# Editing a nanobody against a DUF2258 protein

The target was a DUF2258 domain-containing protein from unclassified Candidatus Hadarchaeia, possibly a single domain of it.

Target sequence: MDITEFIGRSVNAPKFLGTLERQGWFVSYTILLAEKHVEDPEGKRIVVAVVLLGDYLWNIQTIRFEEVVYGAERTRRKKLENPPPEIAEKILEEIKHAFERAKELPDHIKKRLEEFKAQTATEAGSF

Starting nanobody, numbered sequentially along the chain: QVQLQESGGGLVQAGGSLRLSCAASGRTSSIREIGWFRKAPGKEREFVAAINLRGSITYYADSVKGRFAFSRDNAKNTVYLQMNSLKPEDTAVYYCVAVVLGDSYDDYFLGKRYWGQGTQVTVSS

The predicted pose of the binder on its target:
């Protein structure tokens, strides 16, 4: 399963984020962010999955993985381009489940999508 | 039906501290998150911080991480934003916002955001 299947797709954001929250994700409804912290099988590394939605279209803009890095003075996070496959697979199944529950869009998002597509087509089609 | 009242703004020297308050009244039990945004002249309104009241989970903009911190007084329905190590770039009108979810997740948009009137923070060099 590839994360690019979800990028750019709009969802019912409250339903999507609420579904993830019930599955143990940390969620902000203010900035439309969800994060899940997963310990790897060896127990030495924390992987963080991050999902971000756009505020206007409620579209999935980001799905990324990070790892927690423990320094002497502070804890940091850095991008993890190759997460452990078992963690990535579990995370993507949870995202897919939330997407399926939230794929029916409310009318105001459908309207914004149609307006955005019309504006983008006009701008791309020069005279 | 949620009303928000900000307070605690003012004039402060760079390096100083202020504590903003956001007092909520009305149907406060329906509030899921309290957030702060700020608006400086000539700039777009920007996110500062938010607290998801389920489990007191906090989020901060990168520009304020480590300097700003939430606290709560549930008896007064009040959220505080402690602002330390203030910089001239922190000068703005600060608005609190309440995010209310409805009875179902479909009502998130209809439960909508309630905004305070804002409090001015000015940081002199």
């Amino acid at each position: 399963m590839d994360i690019t299947e979800f990028i750019g797709r709009s969802v019912n954001a409250p339903k999507f984020l609420g579904t993830l929250e019930r599955q143990g994700w940390f969620v902000s409804y203010t900035i439309l962010l969800a994060e899940k912290h997963v310990e790897d099988p060896e127990g030495k590394r924390i992987v963080v999955a991050v999902v971000l939605l756009g505020d206007y279209l409620w579209n999935i803009q980001t799905i990324r993985f990070e790892e927690v890095v423990y320094g002497a003075e502070r804890t940091r996070r850095k991008k993890l381009e190759n997460p452990p496959p078992e963690i990535a697979e579990k995370i993507l199944e949870e995202i897919k489940h939330a997407f399926e529950r939230a794929k029916e869009l409310p009318d105001h998002i459908k309207k914004r999508l149609e307006e955005f597509k019309a504006q983008t087509a006009t701008e791309a089609g020069s005279f | 039906q949620v009303q928000l009242q900000e307070s605690g703004g003012g004039l402060v020297q760079a390096g100083g501290s202020l504590r903003l308050s956001c007092a909520a009244s009305g149907r406060t039990s329906s509030i899921r998150e309290i957030g702060w945004f700020r608006k400086a002249p000539g700039k777009e309104r920007e996110f500062v911080a938010a607290i998801n009241l389920r489990g007191s989970i906090t989020y901060y903009a990168d520009s304020v991480k480590g300097r700003f911190a939430f606290s709560r007084d549930n008896a007064k329905n009040t959220v505080y934003l402690q602002m330390n190590s203030l910089k001239p770039e922190d000068t703005a009108v600060y608005y609190c916002v309440a995010v209310v979810l409805g009875d179902s997740y479909d009502d998130y948009f209809l439960g909508k955001r309630y905004w305070g009137q804002g409090t001015q923070v000015t940081v002199s060099s």

All the structures and binding effects we will discuss were predicted by computation, and none was measured.

## 1. R113L

We begin in the nanobody's CDR3, where R113L replaced an arginine that hydrogen-bonded to the backbone of target Thr30 and formed a salt bridge with target Asp55.

Predicted binding was sharply reduced, and the starting design remained the parent. The variant could not be placed reliably on the target. Leucine has neither a charge nor a side-chain hydrogen-bond donor, so it probably suited this polar spot poorly.

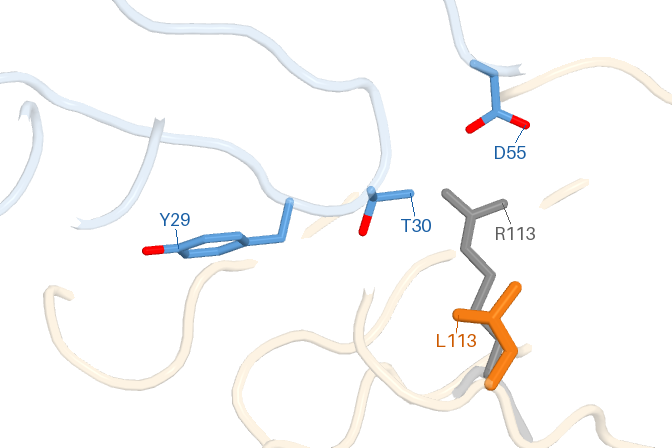
R113L overlaid on the parent's pose near target Tyr29, Thr30 and Asp55, with the old side chain gray, the new one orange and target residues blue. Throughout, dashed lines are the polar contacts of just the one model drawn; the text follows the consensus of the predictions, so the two can differ.

## 2. R54K

In CDR2, Arg54 made a salt bridge with Glu21, on a target helix. R54K kept the positive charge.

Predicted affinity was essentially unchanged, so the parent stayed. Lysine rested against Glu21 without bridging to it, and binder Tyr105 stopped packing against target Arg22. The bridge was apparently dispensable, perhaps because binder Arg32 also paired with Glu21.

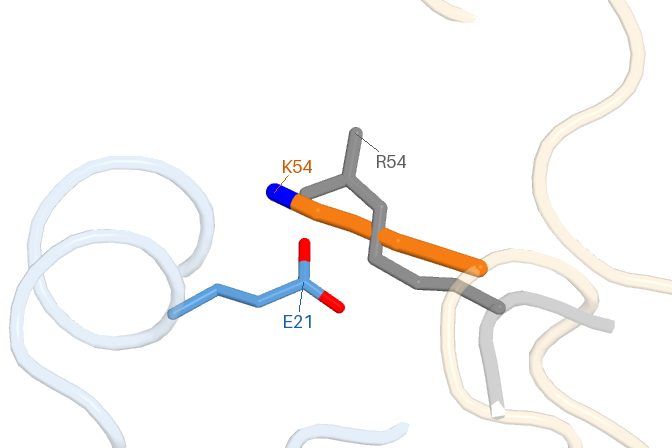
R54K beside target Glu21.

## 3. R32K and Y108T

Here two edits came together. R32K changed the CDR1 arginine that paired with target Glu21 and lay against Tyr29, while Y108T changed a CDR3 tyrosine that leaned on target Pro14.

The modelled interaction got weaker, and neither edit was kept. Lys32 preserved the arginine's contacts, but Thr108 left Pro14 and only grazed target His108. New contacts from binder Glu33 to target Thr30 and from binder Tyr59 to the Phe26 backbone did not compensate. The missing aromatic ring is a plausible cause, although the edits were never separated.

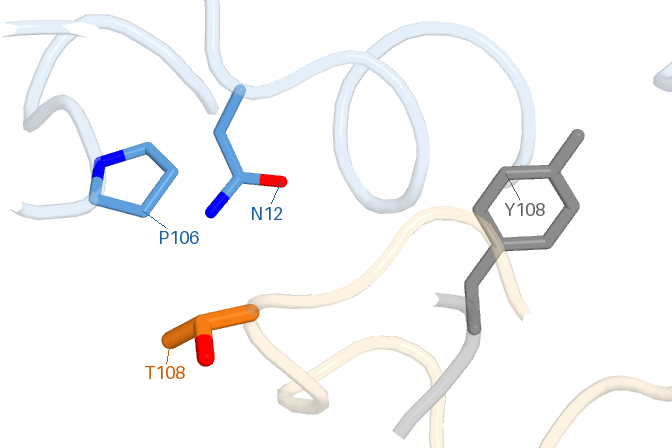
Y108T near target Asn12 and Pro106, with the old binder overlaid on the new pose.

## 4. D106E

Asp106, in CDR3, only brushed target Lys15. D106E lengthened it by one carbon.

By the score, the variant was about level with the parent, which was retained. Glutamate reached target Arg101 and formed a salt bridge. Such a pair may gain little on balance, since both charges give up favorable contact with water.

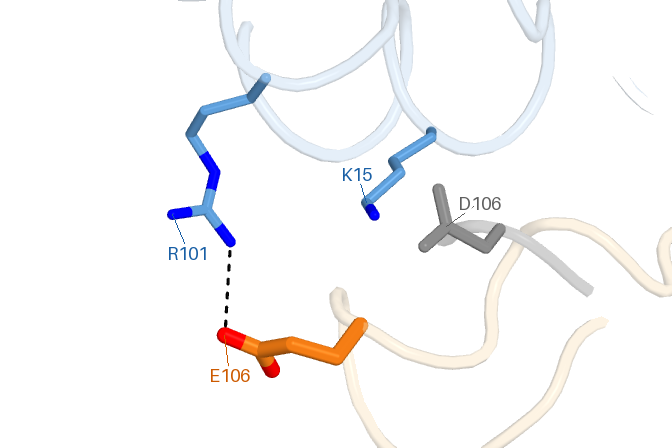
D106E near target Lys15 and Arg101, with the old binder overlaid on the new pose.

## 5. L101F

Leu101, also in CDR3, sat against Tyr29 in a target loop. L101F offered that tyrosine an aromatic partner.

Predicted affinity fell, and leucine stayed. Phenylalanine still packed against Tyr29, so the contacts alone did not explain the loss. Its larger, flatter side chain may have fitted the space less comfortably.

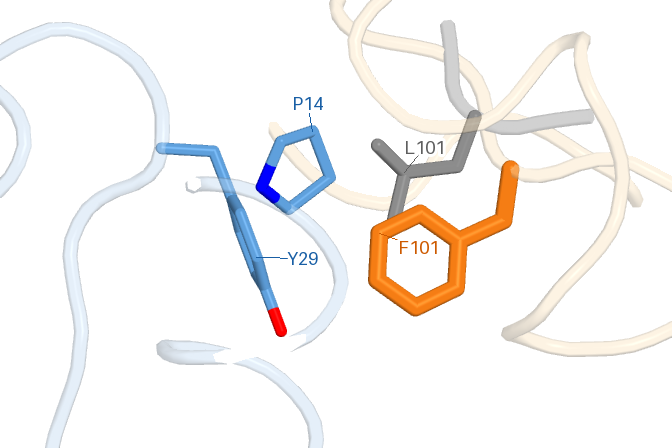
L101F with target Pro14 and Tyr29.

## 6. E33S

Now consider Glu33 in CDR1. It hydrogen-bonded to target Ser28 and Thr30 and to the backbone of Tyr29 and Thr30, while packing against Ser28 and Tyr29. E33S put a short hydroxyl side chain in its place.

This variant was far inferior by the score and was dropped. No dependable complex emerged. Serine can form hydrogen bonds, but presumably it could not span the network that the carboxylate had held.

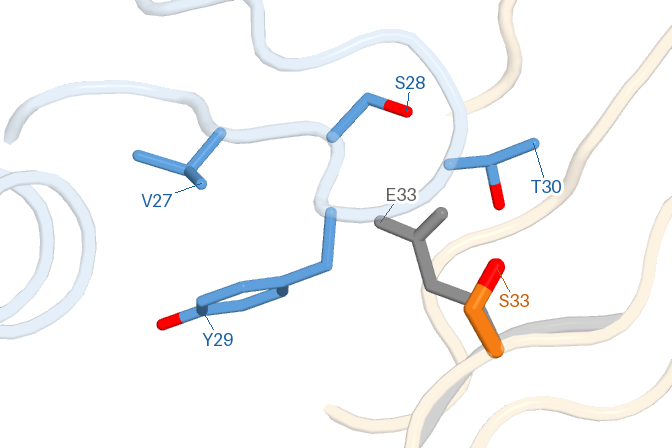
E33S overlaid on the parent's pose beside target Val27, Ser28, Tyr29 and Thr30.

## 7. E33A

E33A cut the same glutamate back to a methyl group, removing the atoms that bonded to target Ser28 through Thr30.

The modelled interaction got much weaker, leaving the parent in place. The binding geometry was again uncertain. Alanine would probably leave the loop's polar groups without a partner.

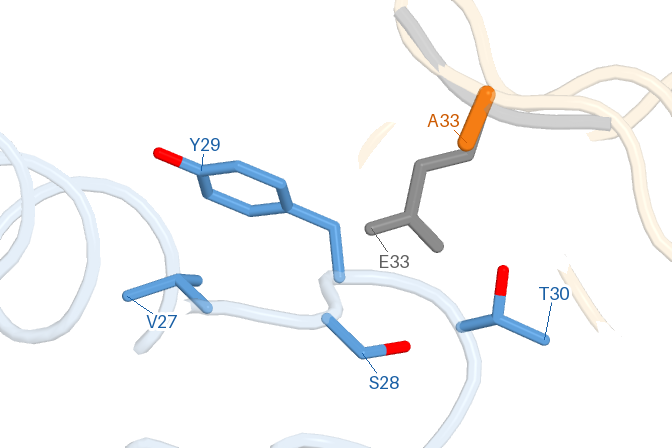
Target Val27 through Thr30 around E33A, overlaid on the parent's pose.

## 8. E33T

With E33T, a branched side chain bearing both a hydroxyl and a methyl replaced the glutamate facing target Ser28 through Thr30.

Predicted affinity fell steeply, and Glu33 was retained. This variant also lacked a trustworthy pose. All three replacements were shorter and uncharged, which suggested that the site needed glutamate's reach, its carboxylate, or both.

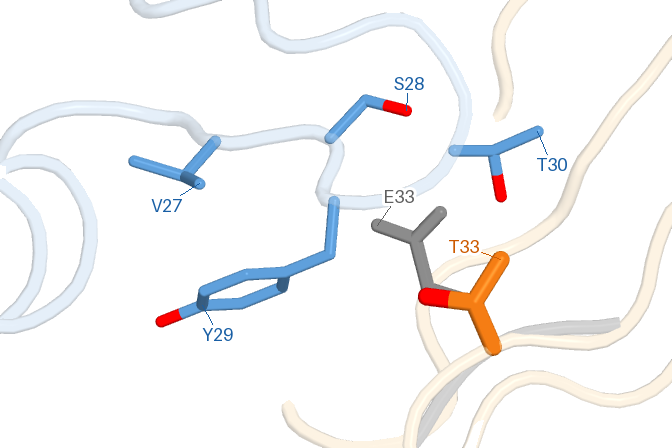
E33T on the parent's pose, alongside target Val27 through Thr30.

## 9. D106M

Let us return to binder Asp106 and its faint contact with target Lys15. D106M made this residue hydrophobic.

Predicted binding was greatly reduced, so the edit was discarded. The nanobody found no convincing placement, a surprise given how little the aspartate touched. Since glutamate had been tolerated, negative charge may have mattered near target Lys15 and Arg101, even without a close contact.

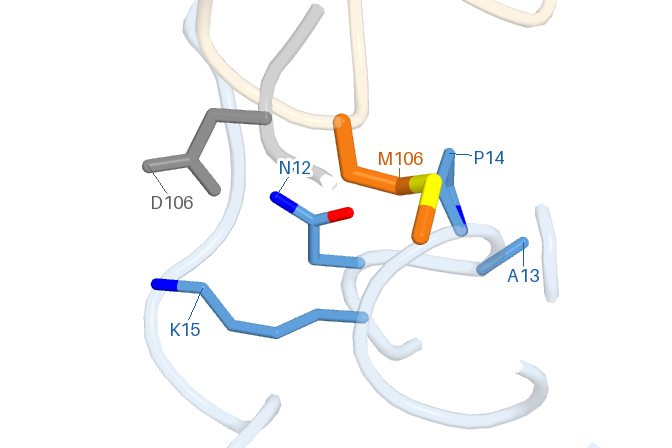
D106M overlaid on the parent's pose near target Asn12, Ala13, Pro14 and Lys15.

## 10. N52R

Asn52, in CDR2, hydrogen-bonded to both target Glu21 and the backbone of Val27. N52R brought in a long, positively charged side chain.

The variant proved far inferior to the parent by the score and went no further. Its position on the target was unresolved. Arginine could in principle pair with Glu21, but it was probably too large for the place where a compact amide had linked helix and strand.

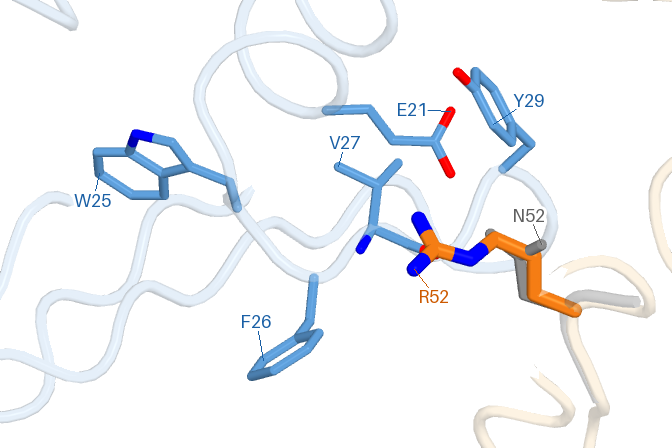
N52R overlaid on the parent's pose among target Glu21, Trp25, Phe26, Val27 and Tyr29.

## 11. G55S

The nanobody's Gly55, in CDR2, had no stable contact with the target. G55S gave it a small polar side chain.

Predicted affinity rose substantially, and this variant became the parent. Serine made no lasting target contact either, although binder Arg32 gained a hydrogen bond to target Tyr29. That hardly explained so large a change. One possibility is that serine, being less flexible than glycine, steadied CDR2 in a suitable shape.

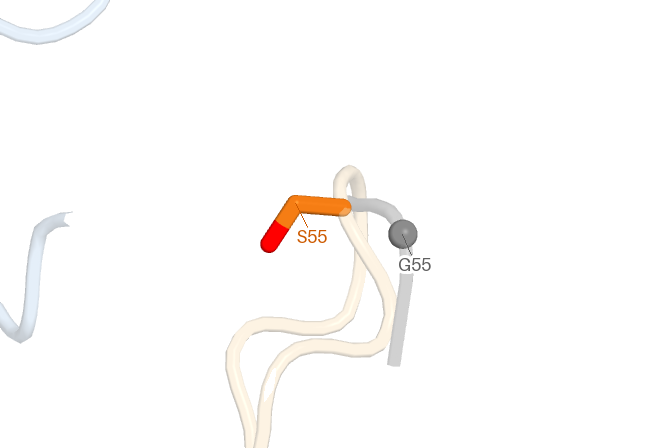
G55S, with no target residue close enough to be drawn.

## 12. R113K

On this new parent, R113K substituted lysine for the CDR3 arginine that bonded to the target's Thr30 backbone and Asp55.

Predicted binding was practically unchanged, and arginine stayed. Lysine came only marginally into contact with Thr30 and Asp55. Set beside the leucine variant, this suggested that a long, positive side chain mattered more than arginine's exact bonds.

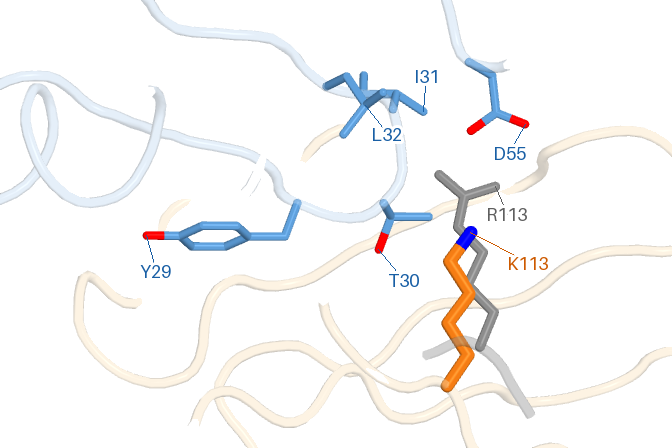
R113K near target Tyr29, Thr30, Ile31, Leu32 and Asp55.

## 13. V99T and D106E

Both edits lay in CDR3. V99T added polarity to a valine resting on target Thr30, and D106E extended the aspartate that skimmed target Lys15 and Arg101.

The modelled interaction was about as strong as before, and neither edit was carried forward. Thr99 packed against Tyr29 instead, and Glu106 again paired with Arg101. Binder Arg113 gained a hydrogen bond to the Tyr29 backbone, while binder Arg32 and Tyr59 lost theirs to Tyr29 and the Val27 backbone, respectively. Gains and losses may simply have cancelled.

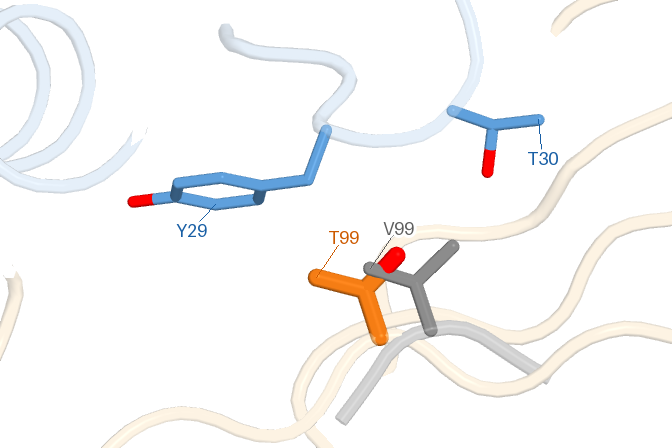
V99T beside target Tyr29 and Thr30.

## 14. Y59W

Tyr59, in CDR2, lay against target Val27, Ser28 and Leu33 and hydrogen-bonded to the Val27 backbone. Y59W enlarged its ring and removed its hydroxyl.

Predicted binding was improved, making this variant the parent. Tryptophan gave up the hydrogen bond but kept the packing and extended it to target Phe26 and Glu35. Binder Arg113 also gained packing against target Thr30 and a bond to the Tyr29 backbone. Broader coverage of the target's strands probably outweighed the lost bond.

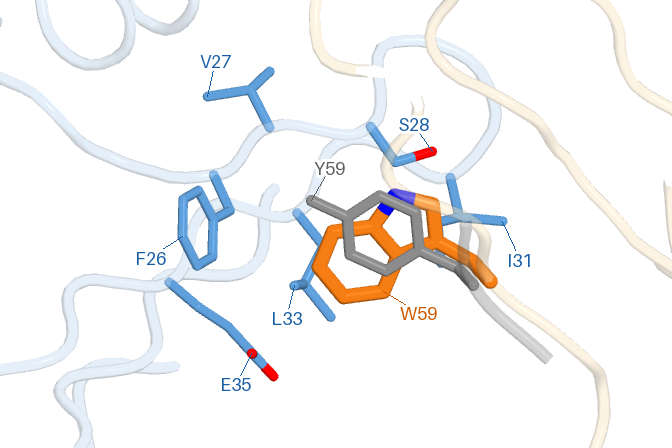
Y59W with target Phe26, Val27, Ser28, Ile31, Leu33 and Glu35.

## 15. L110F and K112P

Neither Leu110 nor Lys112, both in CDR3, touched the target consistently. L110F introduced an aromatic ring, and K112P a residue that restricts the backbone.

The modelled interaction got stronger, and both edits were kept. Phe110 settled against target Pro14, Tyr29, Leu32 and Trp58, while Pro112 made no persistent contact. Binder Asp107 gained a salt bridge to target Lys15, and binder Val99 and Tyr108 picked up packing on Thr30 and Pro14, respectively. Meanwhile, binder Arg32 lost its hydrogen bond to Tyr29, Tyr105 its packing on Arg22, and Arg113 its bridge to Asp55.

Phenylalanine may have filled a hydrophobic patch, and proline may have shaped the loop, but no variant told their contributions apart.

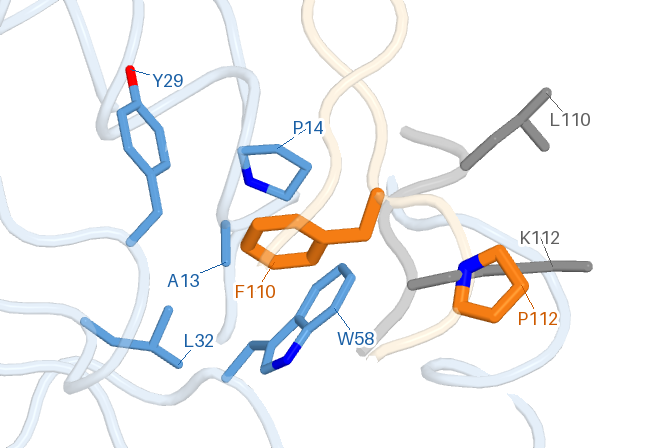
L110F and K112P near target Ala13, Pro14, Tyr29, Leu32 and Trp58, with the old binder overlaid on the new pose.

## The resulting design and what this target wants

The best design carried G55S, Y59W, L110F and K112P. It was far superior to the start by the score, and its interface was predicted with confidence.

Final sequence: QVQLQESGGGLVQAGGSLRLSCAASGRTSSIREIGWFRKAPGKEREFVAAINLRSSITWYADSVKGRFAFSRDNAKNTVYLQMNSLKPEDTAVYYCVAVVLGDSYDDYFFGPRYWGQGTQVTVSS

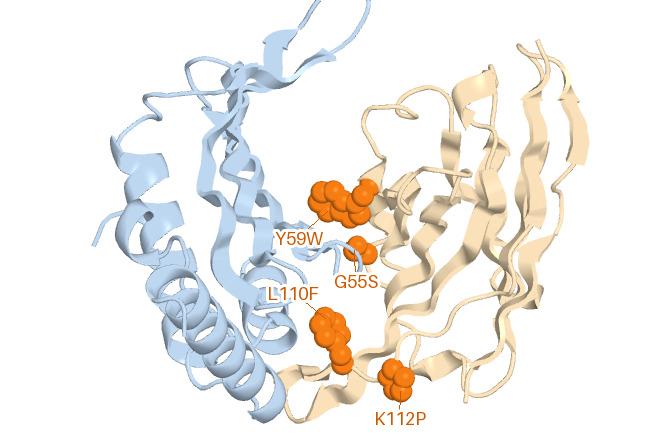
The whole final complex, with the target pale blue, the binder pale orange and side chains that differ from the start shown as orange spheres.

So what did the predictions favor? At the center, they favored precise polar contacts with target Val27 through Thr30: glutamate at binder position 33, a compact asparagine at 52, and arginine or lysine at 113. Binder Arg32 and Asn52 also engaged target Glu21, while framework Phe37 and Phe47, never edited, packed against Thr30.

Around that center, the predictions favored well-fitted hydrophobic side chains: tryptophan at 59 over the target's strands, leucine at 101 against Tyr29, and, in combination with Pro112, phenylalanine at 110 against Pro14, Tyr29, Leu32 and Trp58. They also preferred serine to glycine at 55, away from the contact surface. Acidic residues suited the basic target helices, with binder Asp106 ultimately pairing with Arg22, and Asp107 with Lys15 and Arg101.

The predictions argued against short, uncharged residues at binder position 33, extra bulk at 52 or 101, and hydrophobic replacements for the charges at 106 or 113. Less certainly, they also argued against giving up the ring at 108.